Side-chain replacements in an antibody Fv against a bacterial DUF721 protein

Target, a bacterial DUF721 domain-containing protein or one domain of it: MHRRWMMPETIRGEMRPLGYLIELWASSLGIRKRLLEWRACCLWKEVVGEAIARHATAVGVQEGVLVVRVQSAPWRNELFFMKSDIVDKVNRKVGRKVIKDIRFIQ

Starting Fv, heavy and light chains: VH: QVQLQQSGPELVRPGVSVKISCKGSGYTITDHNMHWVKQSHAKSLEWIGVFLRLTGSANYNQKFKGRATMTVDKSSSTAYMELARLTSEDSAIYYCARNELDEDGQYYLKYWGQGTSVTVSS VL: DIVLTQSPASLAVSLGQRATISCRASESVIDGGINYLNWFQQKPGQPPKLLISAASKLESGVPARFIGSGSGTDFSLNIHPVEEDDTAMYFCQQDKSYPATFGGGTKLEIK

Modelled complex:
């Protein structure tokens, strides 16, 4: 009889298994990480400006790398030279180091 | 035919600036990025930076950032590189170099100016 | 910055023999399956001239006796047969990562 009746809400100041607290903390960190990554993607257009944004679109973040689709080889080449400045601007606007690099894809 | 013609030799004192010109012919100067390269007396080559034709901005090697300024004047088909606060370590030959996009989508420094000798002496 | 180490610093080769110049990068210069390693020739009083791009792609107008090879961190330029006109400095250059960097150069002389 049974584990589902060990309901968390029934004990004031209740003991919770250490594993449960670790899972909550880890889930919160994972959600926050994804929110910061999403914000970094959303900041792309603001950081690079409208003229560049017409030629280059942020599509996601993979292991701290901002992935940007650019079909134009000349624009990929120019943006390559701007990576460091863009990374710095994005991280400053997010408020912490979320992005370590940019990868350009076709 | 693409040609890059640079300005003549410069003999200058420490602390002043020099501005080197690079006139491009046989192409439209704003259709390609222009790179600048330093070659010191010991033959070593150092990349100074690039003027980016699409945005009109420049990217500098950190070693030269704050001292080097790159510009392009479309009406005269001329690129410029100005280097400020010269010291004896800036005595070198300075080249402009234009990139070229190959059929595999890669950029290379294909066309070079003849070089501009800068001598900094006290 | 990616450091390129060339060896030897100079070499003297008899006319018609083989010259081999090596270039080692402090980290891989591969990106997207392409080696971002180029070779330049510089004759006295002249600017550098592109010989080879992407480790092994011969530039138009460059004689086929110039052969680039290698991948990742280890590259070589072979000149065979060596001709009198080959007296020059030779530089490797990487442009995978900026600042672009050059090797220290190799002086080739004909004995």
């Amino acid at each position: 009889m049974h584990r589902r009746w060990m309901m968390p809400e029934t004990i004031r100041g209740e003991m919770r298994p250490l594993g449960y607290l670790i899972e909550l903390w880890a889930s919160s960190l994972g959600i926050r990480k994804r929110l910061l990554e999403w914000r970094a993607c959303c900041l792309w257009k603001e950081v690079v400006g409208e003229a560049i944004a017409r030629h280059a679109t942020a599509v996601g973040v993979q292991e701290g790398v901002l992935v940007v689709r650019v079909q134009s080889a000349p624009w990929r080449n120019e943006l390559f030279f701007m990576k460091s400045d863009i990374v710095d601007k994005v991280n400053r606007k997010v408020g912490r180091k979320v992005i370590k690099d940019i990868r350009f894809i076709q | 035919q693409v040609q890059l013609q640079q300005s003549g030799p410069e003999l200058v004192r420490p602390g002043v600036s020099v501005k080197i010109s690079c006139k491009g012919s046989g192409y439209t100067i704003t259709d390609h990025n222009m790179h600048w390269v330093k070659q010191s007396h010991a033959k070593s080559l150092e990349w100074i930076g690039v003027f980016l034709r699409l945005t009109g901005s420049a990217n500098y090697n950190q070693k030269f950032k704050g001292r080097a300024t790159m510009t392009v004047d479309k009406s005269s088909s001329t690129a410029y590189m100005e280097l400020a606060r010269l010291t004896s370590e800036d005595s070198a030959i300075y080249y402009c170099a234009r990139n070229e996009l190959d059929e595999d989508g890669q950029y290379y420094l294909k066309y070079w100016g003849q070089g501009t000798s800068v001598t900094v002496s006290s | 910055d990616i450091v390129l180490t060339q060896s030897p610093a100079s070499l003297a080769v008899s006319l018609g023999q083989r010259a081999t110049i090596s270039c080692r990068a402090s980290e891989s210069v591969i990106d997207g399956g392409i080696n971002y390693l180029n070779w330049f020739q510089q004759k006295p009083g002249q600017p550098p001239k592109l010989l080879i791009s992407a480790a092994s792609k011969l530039e138009s107008g460059v004689p086929a006796r110039f052969i680039g090879s290698g991948s990742g961190t280890d590259f070589s330029l072979n000149i065979h047969p060596v001709e009198e006109d080959d007296t020059a400095m030779y530089f490797c250059q990487q442009d995978k990562s900026y600042p672009a960097t050059f090797g220290g150069g190799t002086k080739l002389e004909i004995k």

The site was a largely helical surface around target P74, W75, N77, E78, F80, F81 and M82. Heavy CDR-H2 made most of the starting contacts, with light CDR-L3 beside the phenylalanines. Numbering runs sequentially along each chain. All structures and outcomes were computed, not measured, and real binding may differ. Each candidate was built from and compared with the incumbent, the best design so far.

The first candidate combined heavy L54->V, heavy S57->Y and light Y98->H. Heavy L54 had rested on target P74, W75 and E78, heavy S57 had grazed M82, and light Y98 had covered F80 and F81. The combination was predicted to bind worse and was dropped. It had no reliable pose, and no single replacement could be blamed.

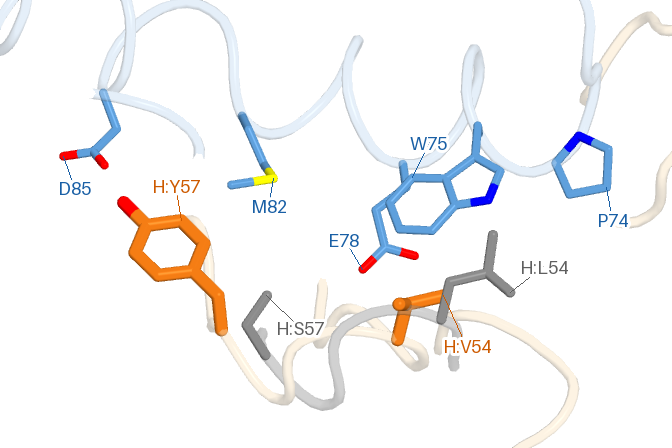
Heavy L54->V and S57->Y near target P74, W75, E78 and M82, with old side chains gray, new ones orange and target residues blue. The close-ups each come from a single predicted structure, whose polar contacts are dashed; the text follows the consensus of the predictions, so the two can differ.

Heavy T55->W replaced a threonine that lay against target W75 and M82 and hydrogen-bonded to E78. This candidate was expected to be a weaker binder and was set aside. Its placement was uncertain. Tryptophan lacks the hydroxyl and probably needed more room than the position offered.

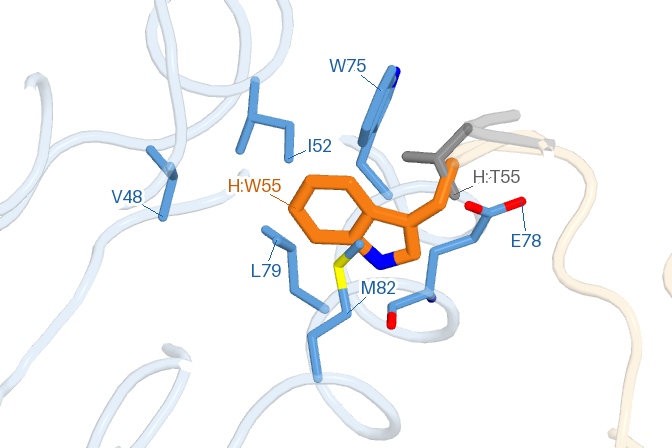
Heavy T55->W, overlaid on the earlier pose, near target I52, W75, E78 and M82.

Light Y36->K altered a CDR-L1 residue with no consistent target contact. It was predicted to be helpful and gave a new incumbent. The lysine made no lasting contact either, but heavy H35 now met target F81 and heavy T55 settled against E78, while heavy R53 lost its backbone hydrogen bond to E78. Any benefit was presumably indirect.

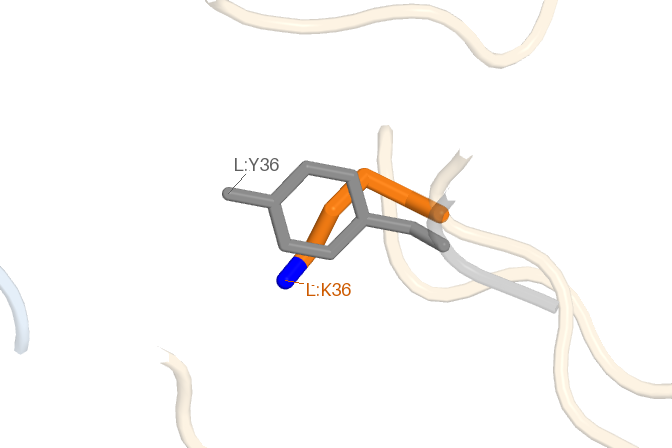
Light Y36->K, with no target residue close enough to draw.

Heavy N33->S shortened a CDR-H1 residue that hydrogen-bonded to target N77. Binding was predicted to be worse, so the asparagine stayed. Serine bonded to target E78 instead, and heavy R53 regained its backbone bond there, but heavy T55 no longer packed against it. Extra bonds to E78 apparently did not make up for losing the one to N77.

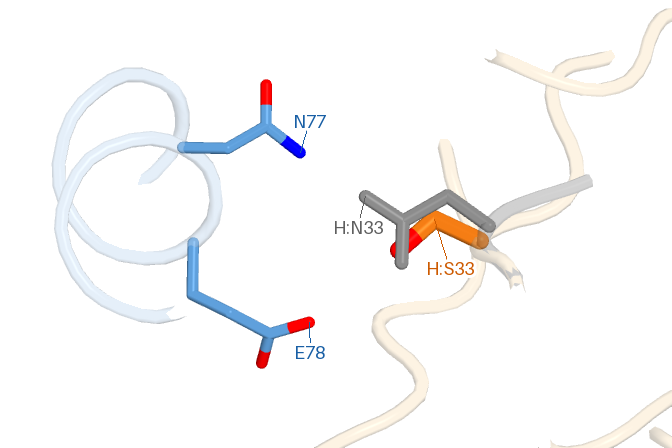
Heavy N33->S beside target N77 and E78.

The next candidate carried heavy R53->H, light K96->Y and light Y98->V. Heavy R53 had brushed target P74 and E78, light K96 had grazed F80, and light Y98 had lain against F80 and F81. It was expected to be a much stronger binder and became the incumbent. Heavy H53 and light Y96 remained peripheral, light V98 still met both phenylalanines, and heavy Y107 reached target A73. A compact nonpolar side chain may have fitted those rings better, though the three replacements could not be separated.

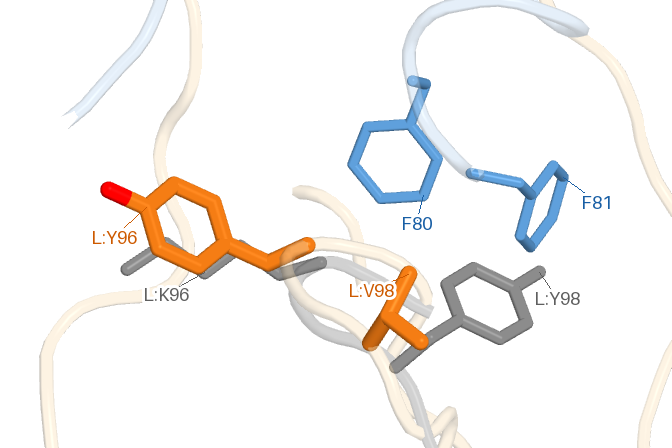
Light Y98->V and K96->Y beside target F80 and F81.

Heavy L52->F and T55->L came together. Heavy L52 had sat against target E78 and F81, and heavy T55 against W75 and E78, hydrogen-bonding to the latter. The pair was predicted to be very harmful and was discarded. No dependable pose emerged. Added bulk and the missing hydroxyl were both plausible causes.

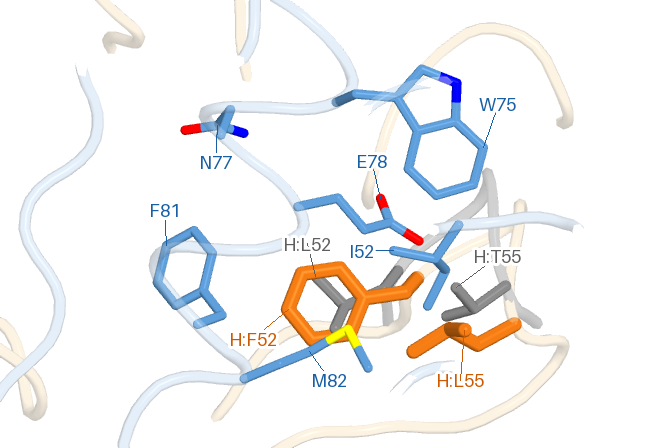
Heavy L52->F and T55->L, overlaid on the earlier pose, near target W75, E78, F81 and M82.

Heavy L52->Y changed only the leucine lying on target E78 and F81. This candidate was predicted to bind far worse, and the incumbent stood. The Fv could not be placed with confidence, suggesting that a rigid aromatic ring did not fit the space leucine had filled.

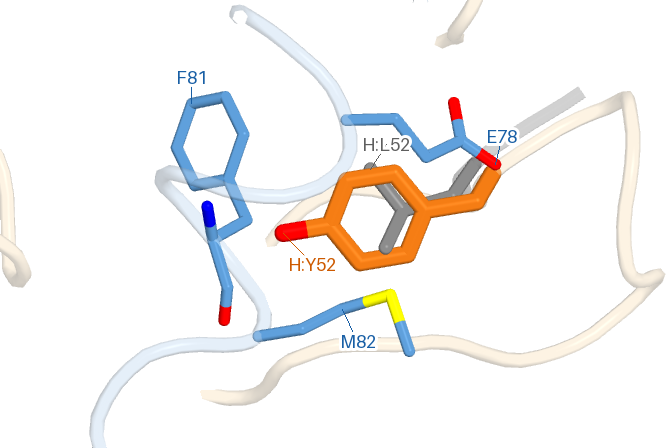
Heavy L52->Y, overlaid on the earlier pose, near target E78, F81 and M82.

Heavy L54->V was paired with light S97->N. The leucine had touched target P74, W75 and E78, and the serine had only skimmed F80. A much weaker binder was expected, and neither replacement was kept. Heavy V54 retained W75 and E78, including the backbone hydrogen bond, but lost P74. Light N97 grazed target F80 and K83. Valine's shorter reach was a likely cost, although it was never tried alone.

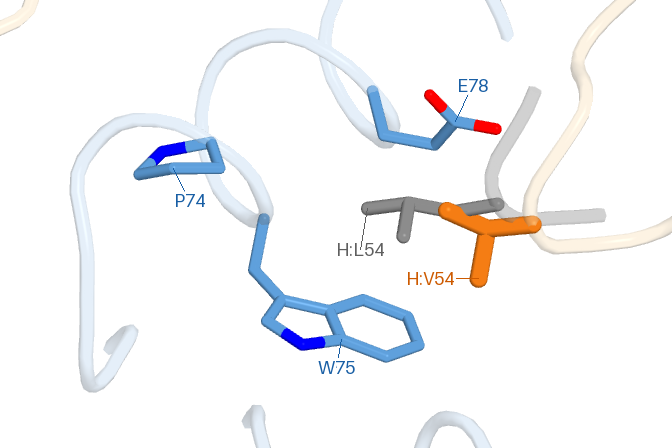
Heavy L54->V beside target P74, W75 and E78.

Heavy E100->D and light D95->I replaced, respectively, a CDR-H3 residue with no regular target contact and a CDR-L3 residue at the edge of target F80. The candidate was predicted to bind better and took over as incumbent. Neither position gained a contact. Elsewhere, heavy L52 reached target M82, heavy T55 reached I52 and heavy N99 hydrogen-bonded to N77, while heavy Y107 left A73, P74 and N77. The loops may have settled differently around the site.

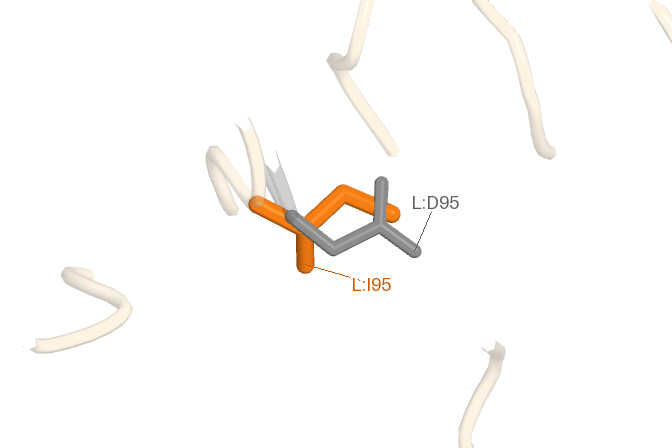
Light D95->I, with no target residue near enough to show.

Heavy G105->N and Y107->R both lay in CDR-H3, where the glycine had brushed target A73 and R76 and the tyrosine had covered F80 and F81. Together they were predicted to be harmful and were rejected. Heavy N105 met target A73, and heavy R107 kept both phenylalanines while bonding to N77. However, heavy N33 and N99 lost their bonds to N77, and heavy L101 left P74. Arginine may have displaced better partners for target N77.

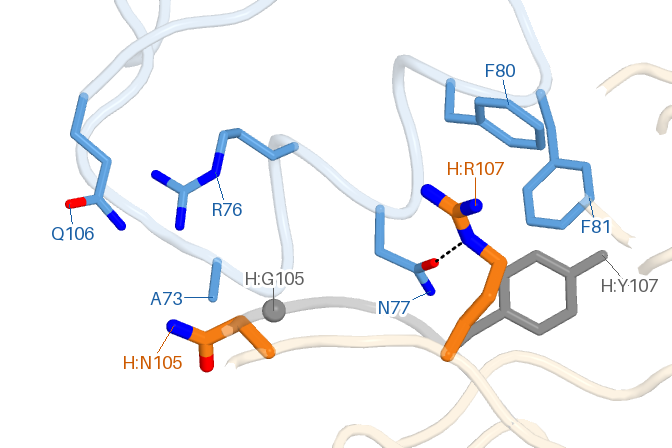
Heavy Y107->R and G105->N near target A73, R76, N77, F80 and F81.

Another candidate combined heavy L52->R, heavy T55->N and light V98->P. Heavy L52 had contacted target E78, F81 and M82. Heavy T55 had touched I52 and W75 and bonded to E78, and light V98 had met F80 and F81. Far worse binding was predicted, leaving the incumbent in place. There was no trustworthy pose. Charge in a largely nonpolar space, a reshaped polar contact or a proline-constrained loop could each have contributed.

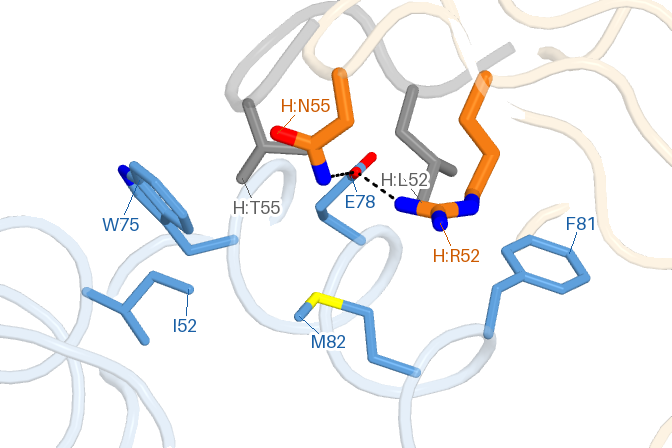
Heavy L52->R and T55->N near target I52, W75, E78, F81 and M82.

Heavy N33->Y and N59->Q enlarged two asparagines. The first had hydrogen-bonded to target N77, and the second had rested on F81 and bonded to its backbone. The result was expected to be a weaker binder and was not retained. Heavy Y33 spread over target N77, E78 and F81 and bonded to E78, heavy Q59 moved to M82, and heavy K65 formed a salt bridge with D85. Heavy Y107 gained a bond to N77, but heavy N33's and N99's were gone, and heavy W47 left F81. The original arrangement seemed to matter more than the added contacts.

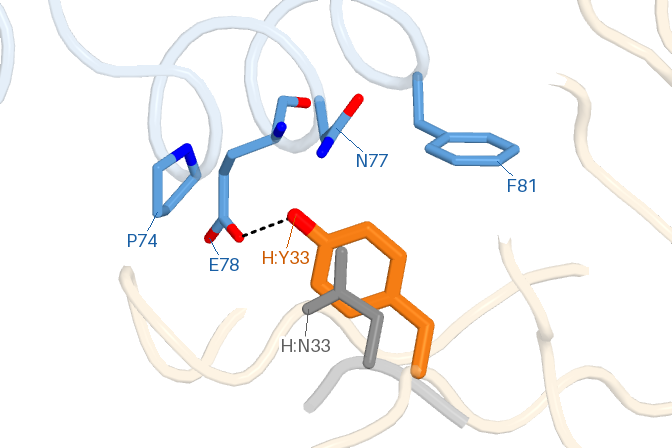
Heavy N33->Y among target P74, N77, E78 and F81.

Heavy H53->R, heavy D100->E and light I95->D restored starting residues. Heavy H53 had grazed target E78, light I95 had grazed F80, and heavy D100 had lacked a stable contact. Predicted binding was essentially unchanged, and the incumbent remained. All three positions stayed marginal, with heavy R53 also brushing target P74. Either the effects offset each other or these residues mattered less than the earlier gains had implied.

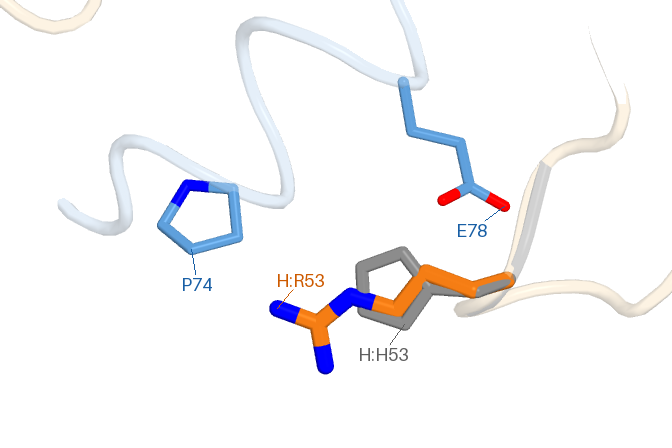
Heavy H53->R near target P74 and E78.

Heavy T55->Y came with heavy G105->M. The threonine had fitted against target I52, W75 and E78, and the glycine had skimmed A73 and R76. This candidate was predicted to bind much worse and was dropped. Heavy Y55 touched target I52 and M82 and kept the backbone bond to E78, but lost the side-chain bond and W75. Heavy M105 met A73. Despite new hydrogen bonds elsewhere, heavy N33 and N99 let go of N77 and heavy W47 left F81. The ring may have shifted the interface, though methionine could have shared the blame.

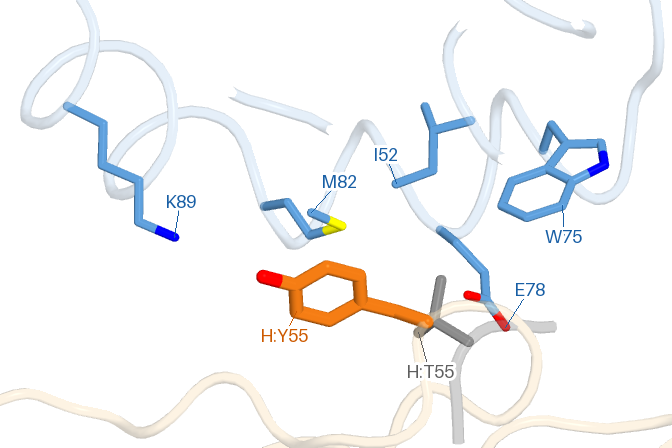
Heavy T55->Y near target I52, W75, E78 and M82.

Heavy L101->I and light Y96->H changed a leucine lying on target A73, P74 and N77 and a tyrosine at the fringe of F80. The pair was predicted to be harmless but no improvement, so it was not adopted. Both positions kept their contacts, suggesting that the isomer and the smaller ring served equally well.

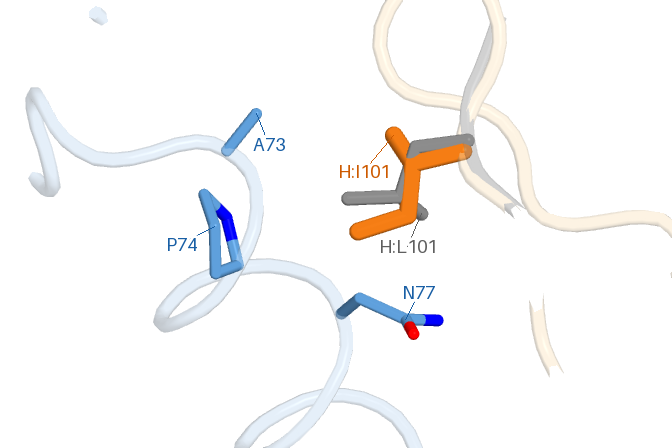
Heavy L101->I beside target A73, P74 and N77.

The best design carried heavy R53->H and E100->D with light Y36->K, D95->I, K96->Y and Y98->V. It had a confidently modelled interface and was expected to be a much stronger binder than the start.

Final Fv: VH: QVQLQQSGPELVRPGVSVKISCKGSGYTITDHNMHWVKQSHAKSLEWIGVFLHLTGSANYNQKFKGRATMTVDKSSSTAYMELARLTSEDSAIYYCARNDLDEDGQYYLKYWGQGTSVTVSS VL: DIVLTQSPASLAVSLGQRATISCRASESVIDGGINKLNWFQQKPGQPPKLLISAASKLESGVPARFIGSGSGTDFSLNIHPVEEDDTAMYFCQQIYSVPATFGGGTKLEIK

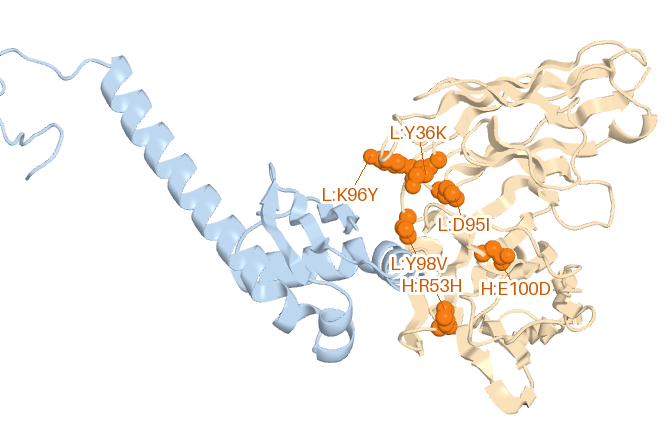
The final complex, with the target pale blue, the binder pale orange and side chains that differ from the start as orange spheres.

The predictions favored nonpolar cover for target F80 and F81, supplied by light V98 and heavy Y107, with heavy H35, W47, V50 and L52 around F81. In CDR-H2 they favored leucine at heavy 52, leucine at heavy 54 reaching target P74 and W75, and a small hydroxyl-bearing threonine at heavy 55 bonding to E78. Asparagine suited heavy 33 and 99 for target N77, and heavy 59 for the F81 backbone. Leucine or isoleucine served at heavy 101 over target A73 and P74, while heavy 53 and 100 and light 95 and 96 appeared more tolerant. The predictions argued against aromatic bulk at heavy 52 or 55, against shortening heavy 54, and against gaining contacts at the expense of the asparagine hydrogen bonds to target N77.